The target was the bacterial lysine N-acyltransferase MbtK.

Target sequence: MMEISFRPVEHRDFPLLLAWLARPHVREWWDNGDDTLEKVAAHYGSPSAARFIALQGEGRPIGYIQYYRADADEVGVDMFLGEPELVGRGVGTATLRAFLGLVAQREHPRTVIVDPDPRNGRAIRCYTKVGFQPVATITNDDGHPALIMRLDLRTPTPDKEGTT

Starting nanobody, numbered sequentially along the chain: QVKLEESGGGLVQAGGSLRLSCAASGRTFSIRVMGWFRQTPGKERELVAAINLITGSTHYADSVKGRFTISRDNAKSTVYLQMNSLKPEDTAVYYCAAEVRRRWWGYWGPGTQVTVSS

Here is the predicted structure of the unmutated complex.
């Protein structure tokens, strides 16, 4: 099984992001109208999230994944696979599991959330496999519905000496 | 339901400094990022600097790194752009902008003129 790794998005990645965002399988659930390099630069250059290119094997770019701090103890995650042949093959699940390790190490959150459209059954099944549970439906500021799903990440207590 | 208003623009000599302010009002608790764009006539708006109001993380365009500093005062719902070592090329209308969840750069101020004389 090929290992999944991550590197921060850089300005050089904006043409790749533009190309991915134009693809039908991405646009179905990830369409923000970012159809020029200028729009991509403004959106994906914003510090609203920590932004990464997901890589497979010898550094093949396979998708985009981000996290943002939702509050003091909670981090949100969102992602898409850029290559259509990777969809439906467990790559999204593997990518998300690897990324949760990065998030835990960097941010030490108590919980992680994802917010798929409730009609996005593929994403919901993917998140459920990882262990996310639905907690609420909200309406985003853009008017679209979101299903909030949460995963509890616990850190070990310092009192547990038998396992050191 | 977010309103943004800039202040602090004006005329300055090359090498000088200016400080821009952007005050947010309305549903300010929903704002996640505030930033500054600039525009010269006939060109598209360029993101210059931005700050995440929750984490404090910042972004700068390469053309202003080391010269411009964005900062925040969350109690006043205000961000500042300190512009040092100004060049004639920095002459533009500067716009404050804000992001909320799932609405990237959805709110804009009316803009303030910065003119840097050589």
């Amino acid at each position: 099984m090929m290992e999944i790794s991550f590197r921060p998005v850089e300005h050089r990645d904006f043409p790749l992001l533009l190309a991915w965002l134009a693809r039908p399988h991405v646009r179905e659930w990830w369409d923000n109208g970012d159809d020029t390099l200028e729009k991509v630069a403004a959106h994906y250059g914003s510090p609203s999230a920590a932004r990464f290119i997901a890589l497979q094997g010898e550094g093949r770019p396979i998708g985009y994944i981000q996290y943002y701090r939702a509050d003091a103890d909670e981090v949100g995650v969102d992602m898409f696979l850029g290559e259509p042949e990777l969809v439906g093959r467990g790559v999204g699940t593997a990518t998300l599991r690897a990324f949760l390790g990065l998030v835990a190490q960097r941010e030490h959150p108590r919980t992680v959330i994802v917010d798929p459209d409730p009609r996005n059954g593929r994403a919901i099944r993917c998140y459920t496999k990882v262990g996310f549970q639905p907690v609420a439906t909200i309406t985003n500021d853009d008017g679209h519905p979101a299903l909030i799903m949460r995963l509890d990440l616990r850190t070990p207590t310092p009192d547990k000496e038998g396992t050191t | 339901q977010v309103k943004l208003e800039e202040s602090g623009g004006g005329l300055v000599q090359a090498g000088g400094s200016l400080r821009l302010s952007c005050a947010a009002s309305g549903r300010t608790f929903s704002i996640r990022v505030m930033g500054w764009f600039r525009q010269t006539p006939g060109k598209e708006r360029e993101l210059v600097a931005a700050i995440n109001l929750i984490t404090g993380s910042t972004h700068y365009a390469d053309s202003v790194k080391g010269r411009f500093t964005i900062s925040r005062d969350n109690a006043k719902s205000t961000v500042y752009l300190q512009m040092n070592s100004l060049k004639p090329e920095d002459t533009a209308v500067y716009y404050c902008a804000a992001e909320v969840r799932r609405r990237w750069w959805g709110y804009w101020g009316p803009g303030t003129q910065v003119t840097v004389s050589s």

All structures and binding effects described here came from computation rather than measurement.

In silico, the binder mutations A50->V + N52->W + S57->D greatly lowered affinity relative to the starting design, the first parent. In CDR2, A50 and N52 had rested against target P47, with N52 hydrogen bonding to its backbone. V50 only grazed that proline, D57 made no lasting contact, and W52 lay against target P47 and S48, bonding to the S48 backbone instead. The binder shifted, possibly to accommodate the larger side chains, and its F37 left target A42.

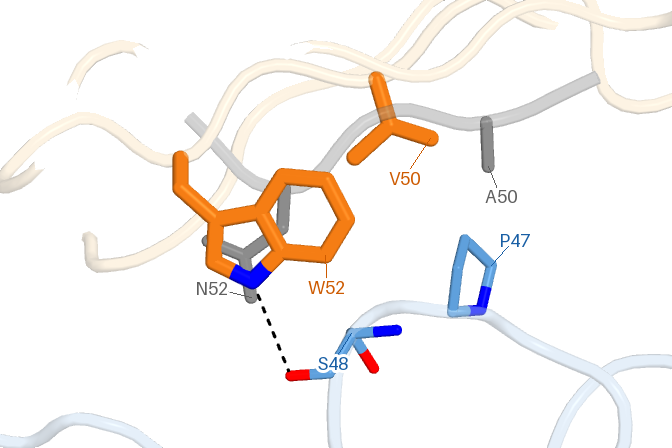
N52->W + A50->V beside target P47 and S48, with old side chains in gray, new ones in orange and target residues in blue. The close-ups each come from a single predicted structure, whose polar contacts are dashed; the text goes by what most predictions agree on, which may be fewer bonds.

R102->N + Y107->R was a probable severe impairment. Binder R102, in CDR3, had formed salt bridges with target D78 and D115 and leaned on N140, whereas neither N102 nor R107 held a contact. The neighboring binder R101 also lost target D115 and N140. A short, neutral amide was presumably a poor substitute for arginine at this acidic patch.

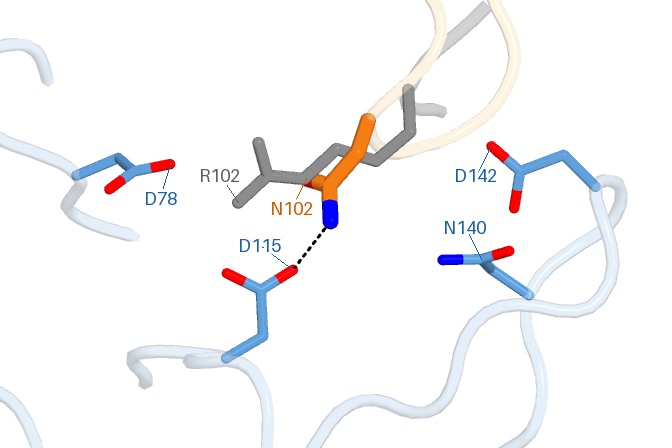
R102->N with target D78, D115, N140 and D142.

With V33->D + I51->F, the binder was predicted to bind far less tightly, and no reliable complex emerged. Binder V33 had sat against target P47 and S48, while I51 had only brushed P47. Burying a carboxylate beside a proline ring could have been costly, although the two mutations were not separated.

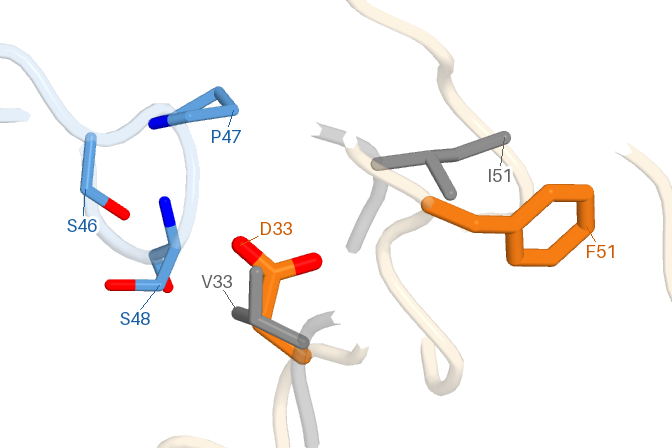
V33->D + I51->F near target S46, P47 and S48.

Were R32->Y + W105->S made, recognition of the target was expected to deteriorate sharply. Binder R32 had lain against target Y68 and bonded to the R69 backbone. Binder W105 had covered target A42 and S46 and bonded to the A42 backbone. The variant could not be placed with confidence, perhaps partly because serine lacked the reach and broad surface of an indole.

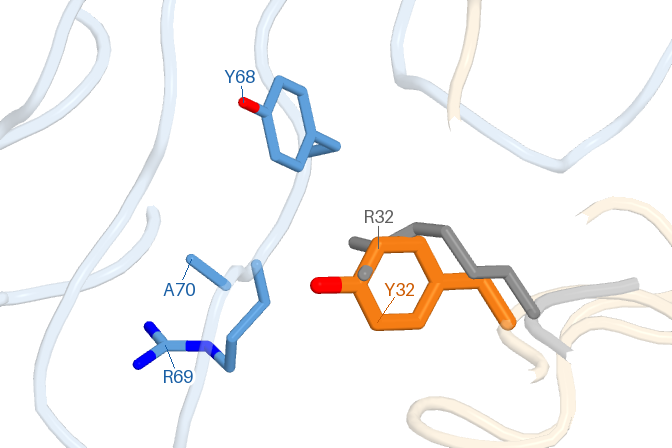
R32->Y beside target Y68, R69 and A70.

In silico, R32->M + S57->D raised affinity, and this variant became the parent. Binder M32 kept the contact with target Y68 without the bond to R69, and position 57 still only skimmed target P47. Elsewhere, binder R27 gained a salt bridge to target D141, and binder E99 a hydrogen bond to target S48. Binder R101 moved against target Y68, giving up its packing with D115 and its bond to N140. Flexible, nonpolar methionine plausibly suited the tyrosine ring.

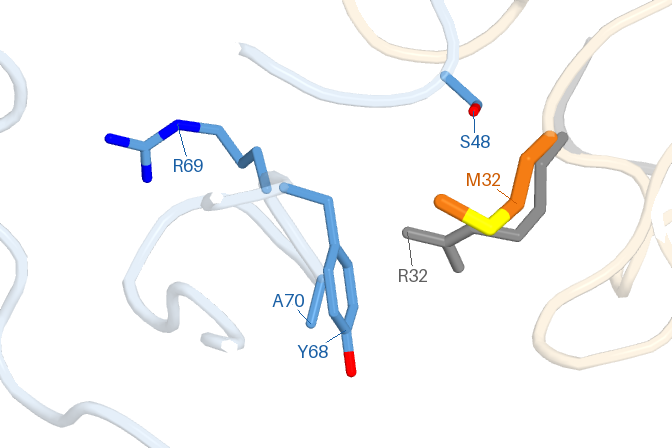
R32->M among target S48, Y68, R69 and A70.

For R102->K + W105->G + Y107->W, the prediction was a large impairment. Binder K102 kept a positive charge but lay against target Y68 instead of pairing with D78 and D115. G105 gave up the hold on target A42, and W107 found no stable partner. The binder shifted, and its W104 took over target A42 while its M32 left target Y68. Weakening both the 102 and 105 anchors probably accounted for the loss.

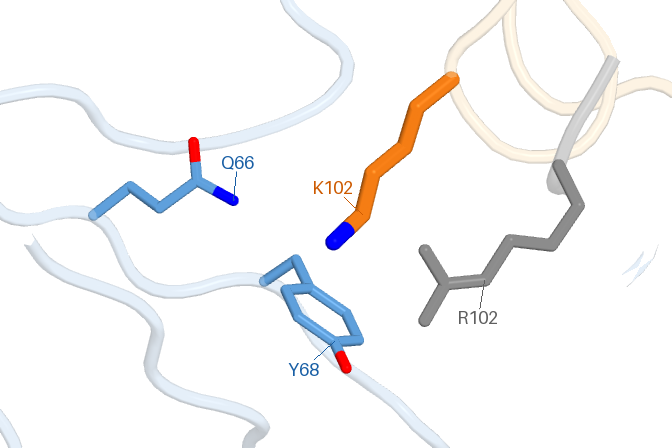
R102->K near target Q66 and Y68, with the parent superimposed on the variant's pose.

With N52->F + E99->N + Y107->K, the modelled binder appeared to bind much less tightly and had no dependable placement. Phenylalanine could not reproduce the hydrogen bond from binder N52 to the target P47 backbone, and asparagine may have been too short to replace E99 at target S46 and S48. Binder Y107 had been only marginally involved.

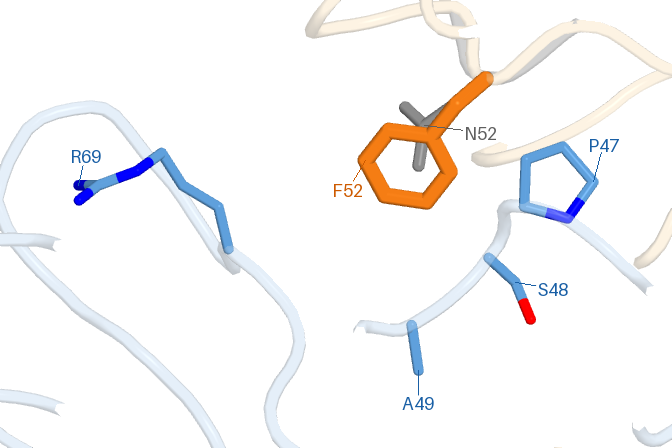
N52->F near target P47, S48, A49 and R69, with the variant superimposed on the parent's pose.

Recognition was predicted to deteriorate greatly if V33->W + I51->F + R101->G was introduced. No convincing complex was found, so only the old contacts offered clues. Tryptophan may have overfilled the space that binder V33 occupied against target P47 and S48, while glycine removed the R101 side chain that had packed against and bonded to target Y68.

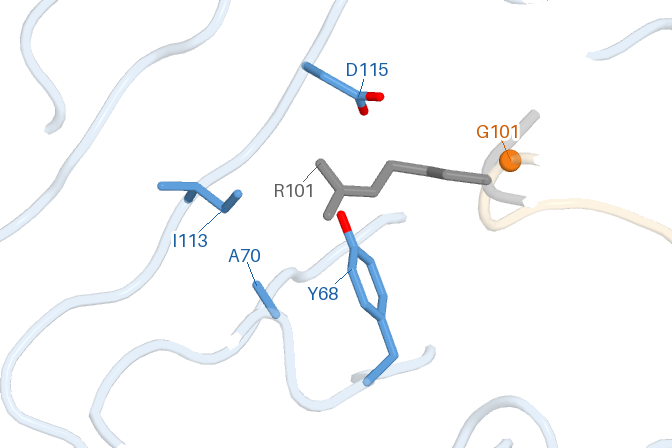
R101->G with target Y68, A70, I113 and D115.

In silico, V33->A + L53->I + R103->P increased affinity, and all three mutations were carried forward. The smaller binder A33 kept target S48 but released P47, and position 53 stayed out of contact. Binder R103 had rested on target D141, whereas P103 met target A49 and Y68 and bonded through its backbone to H43. Binder R102 replaced R27 as the salt-bridge partner of target D141. Proline restricts the backbone and may have favored a useful CDR3 shape.

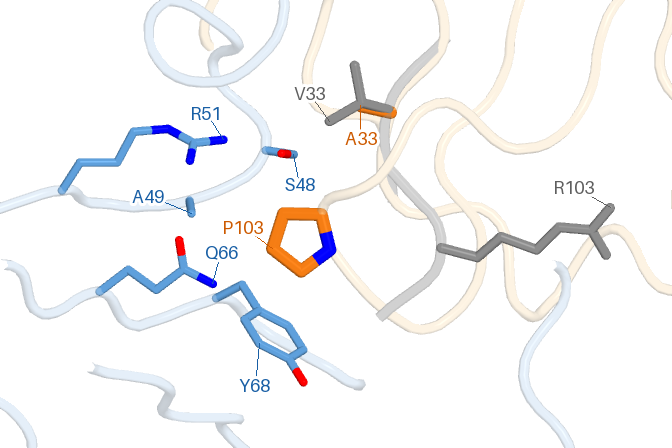
R103->P + V33->A near target S48, A49, R51, Q66 and Y68, with the parent overlaid on the variant's pose.

W104->G was a probable improvement and gave the next parent. Binder W104 had lain against target N32, and glycine made no lasting contact of its own. However, binder R102 returned from target D141 to salt bridges with D78 and D115, and binder Y107 gained a hydrogen bond to target D141. A close approach of like charges, binder E46 and target E38, also disappeared. Removing the bulky ring, or adding backbone freedom, apparently let CDR3 settle into the acidic patch.

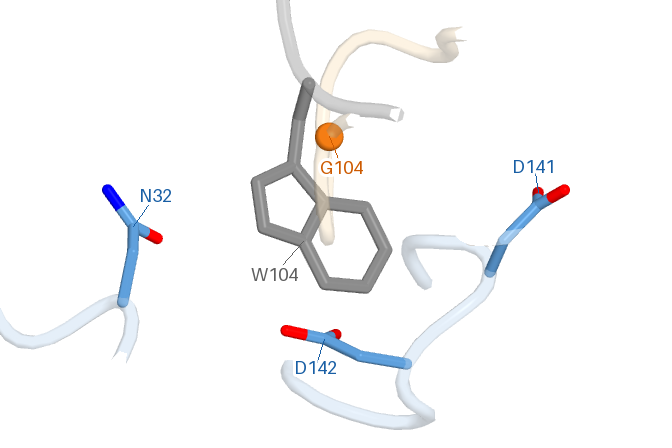
W104->G with target N32, D141 and D142.

With M32->R + D57->S + P103->R, which restored three starting residues, the binder was computed to bind far less tightly. In the parent, M32 fitted against target S48 and Y68, and P103 now lay against target D141 and D142. Both arginines made only glancing contacts, while position 57 remained peripheral. Close nonpolar packing seemed more valuable here than added positive charge.

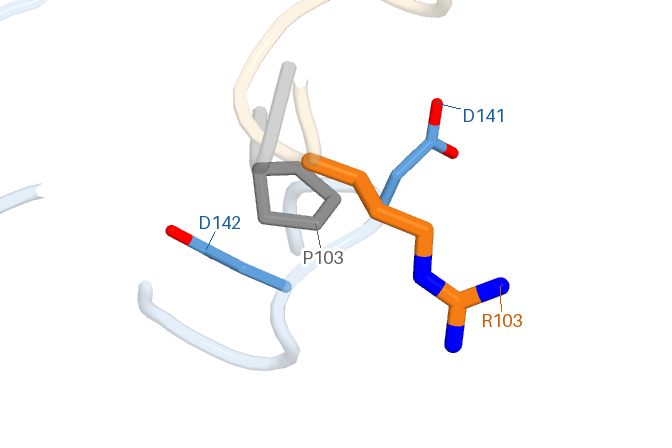
P103->R beside target D141 and D142.

Were I51->W + V100->Y made, recognition was expected to deteriorate markedly. Binder W51 lost a faint contact with target P47, and Y100 rested on target D141 as valine had. Binder E44 came close to the like-charged target E38, but CDR3 gained some packing. These contacts did not explain so large a decline.

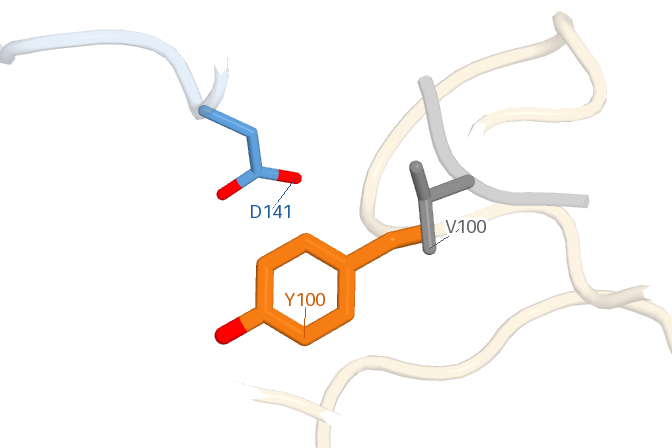
V100->Y beside target D141.

In silico, P103->R alone lowered affinity. Arginine only skirted target D141 and D142, where proline had fitted closely, and binder S30 replaced Y107 in hydrogen bonding to target D141. This isolated a benefit of proline over arginine, even beside two aspartates. The loss was smaller than in the triple reversion, suggesting that position 32 or 57 had also mattered there.

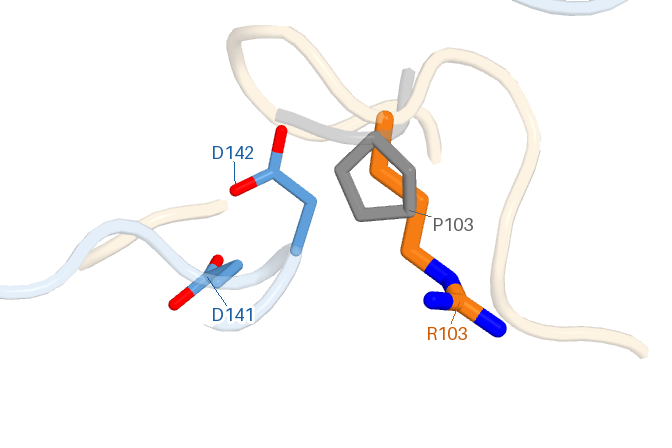
The single mutation P103->R with target D141 and D142.

T55->D + D57->S was a probable wash, and the parent was retained. Binder D55 lost a slight contact with target R69, and S57 grazed target P47 just as aspartate had. This apparent indifference at position 57 pointed to position 32 as the likelier source of both the gain from R32->M + S57->D and the extra loss in the triple reversion.

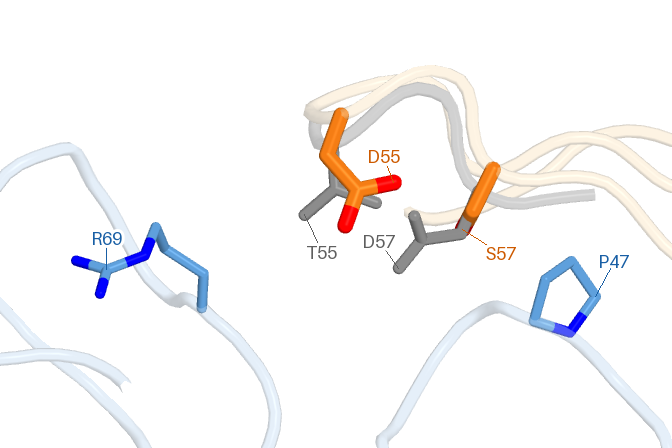
D57->S + T55->D near target P47 and R69.

With I54->F, the modelled binder appeared to bind about as tightly, and the mutation was not kept. Binder I54 had touched target R69, and the phenyl ring extended this contact to D71 and A72. The wider footprint brought no evident benefit, perhaps because this partly charged surface offered little to a larger hydrophobic group.

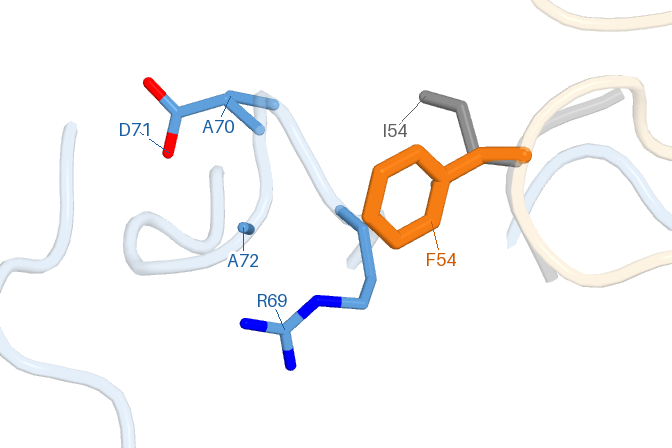
I54->F alongside target R69, A70, D71 and A72.

Recognition was predicted to deteriorate severely if D57->E + R102->L + P103->E was introduced. Binder R102 had made salt bridges to target D78 and D115 and hydrogen bonds to the D115 and D141 backbones, but leucine scarcely reached target N32 and D78. Binder E103 preserved the packing and bonded to the target D142 backbone, yet placed its negative charge near that aspartate. Binder E57 settled against target P47. Lost attraction and new repulsion at the acidic patch probably outweighed the added contacts.

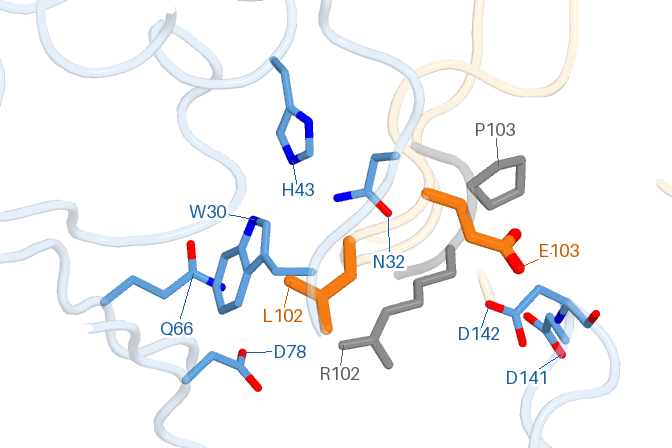
R102->L + P103->E near target N32, D78, D141 and D142, with the parent overlaid on the variant's pose.

In silico, E99->G greatly lowered affinity and left the binder without a well-defined position on the target. Binder E99 had hydrogen bonded to target S46 and S48, on either side of P47. This single mutation showed the importance of position 99, probably as a brace for that target loop, although glycine may also have loosened CDR3.

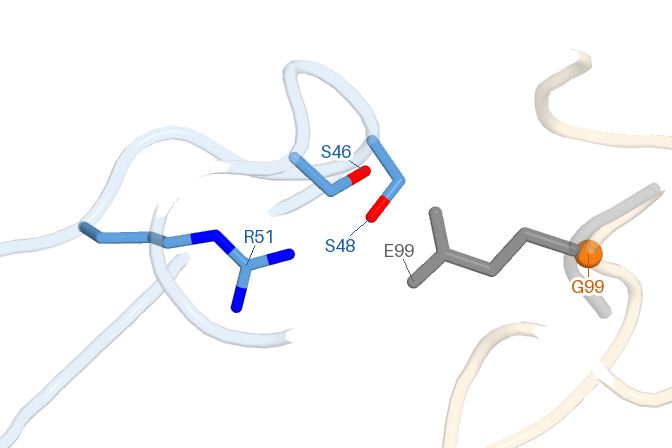
E99->G near target S46, S48 and R51, with the variant overlaid on the parent's pose.

R27->Y + E99->Y was predicted to be a wash and was not adopted. Binder position 27 had no persistent contact before or after. Y99 exchanged the two serine hydrogen bonds for bonds to target H43 and R51, and its ring lay against H43 and S48. Position 99 therefore seemed to need reach and hydrogen bonding more than a negative charge.

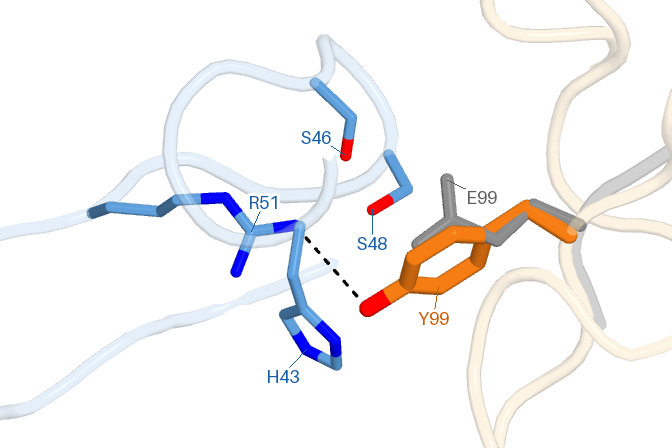
E99->Y among target H43, S46, S48 and R51.

The best design overall carried R32->M + V33->A + L53->I + S57->D + R103->P + W104->G. It had a confidently modelled interface and was predicted to bind far better than the starting nanobody.

Final sequence: QVKLEESGGGLVQAGGSLRLSCAASGRTFSIMAMGWFRQTPGKERELVAAINIITGDTHYADSVKGRFTISRDNAKSTVYLQMNSLKPEDTAVYYCAAEVRRPGWGYWGPGTQVTVSS

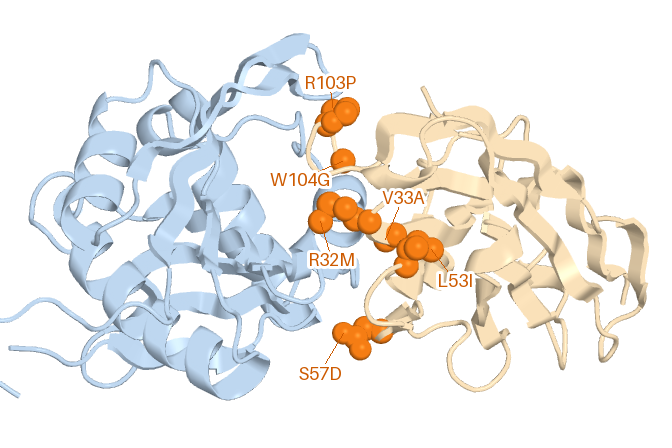
The whole final complex, with the target in pale blue, the binder in pale orange and side chains that differ from the start as orange spheres.

The predictions favored a binder that presented arginines at 101 and 102 to target D78 and D115. Beside them, proline was preferred to arginine at 103 and glycine to tryptophan at 104, while binder V100 and Y107 flanked target D141. The target loop from G45 to S48 was held by small binder residues at 33 and 50 and by hydrogen bonds from N52, H59 and position 99, where glutamate or tyrosine served. Binder W105, F37 and L47 supplied nonpolar cover for target A42, and methionine at binder position 32 appeared to suit target Y68. Binder positions 54, 55 and 57 tolerated some variation.

The predictions argued most directly against glycine at 99 and arginine at 103. Every variant that replaced binder R101, R102 or W105, put aromatic residues at 51 or 52, or placed bulk or charge at 33 also fared much worse, although those mutations were examined only in combinations.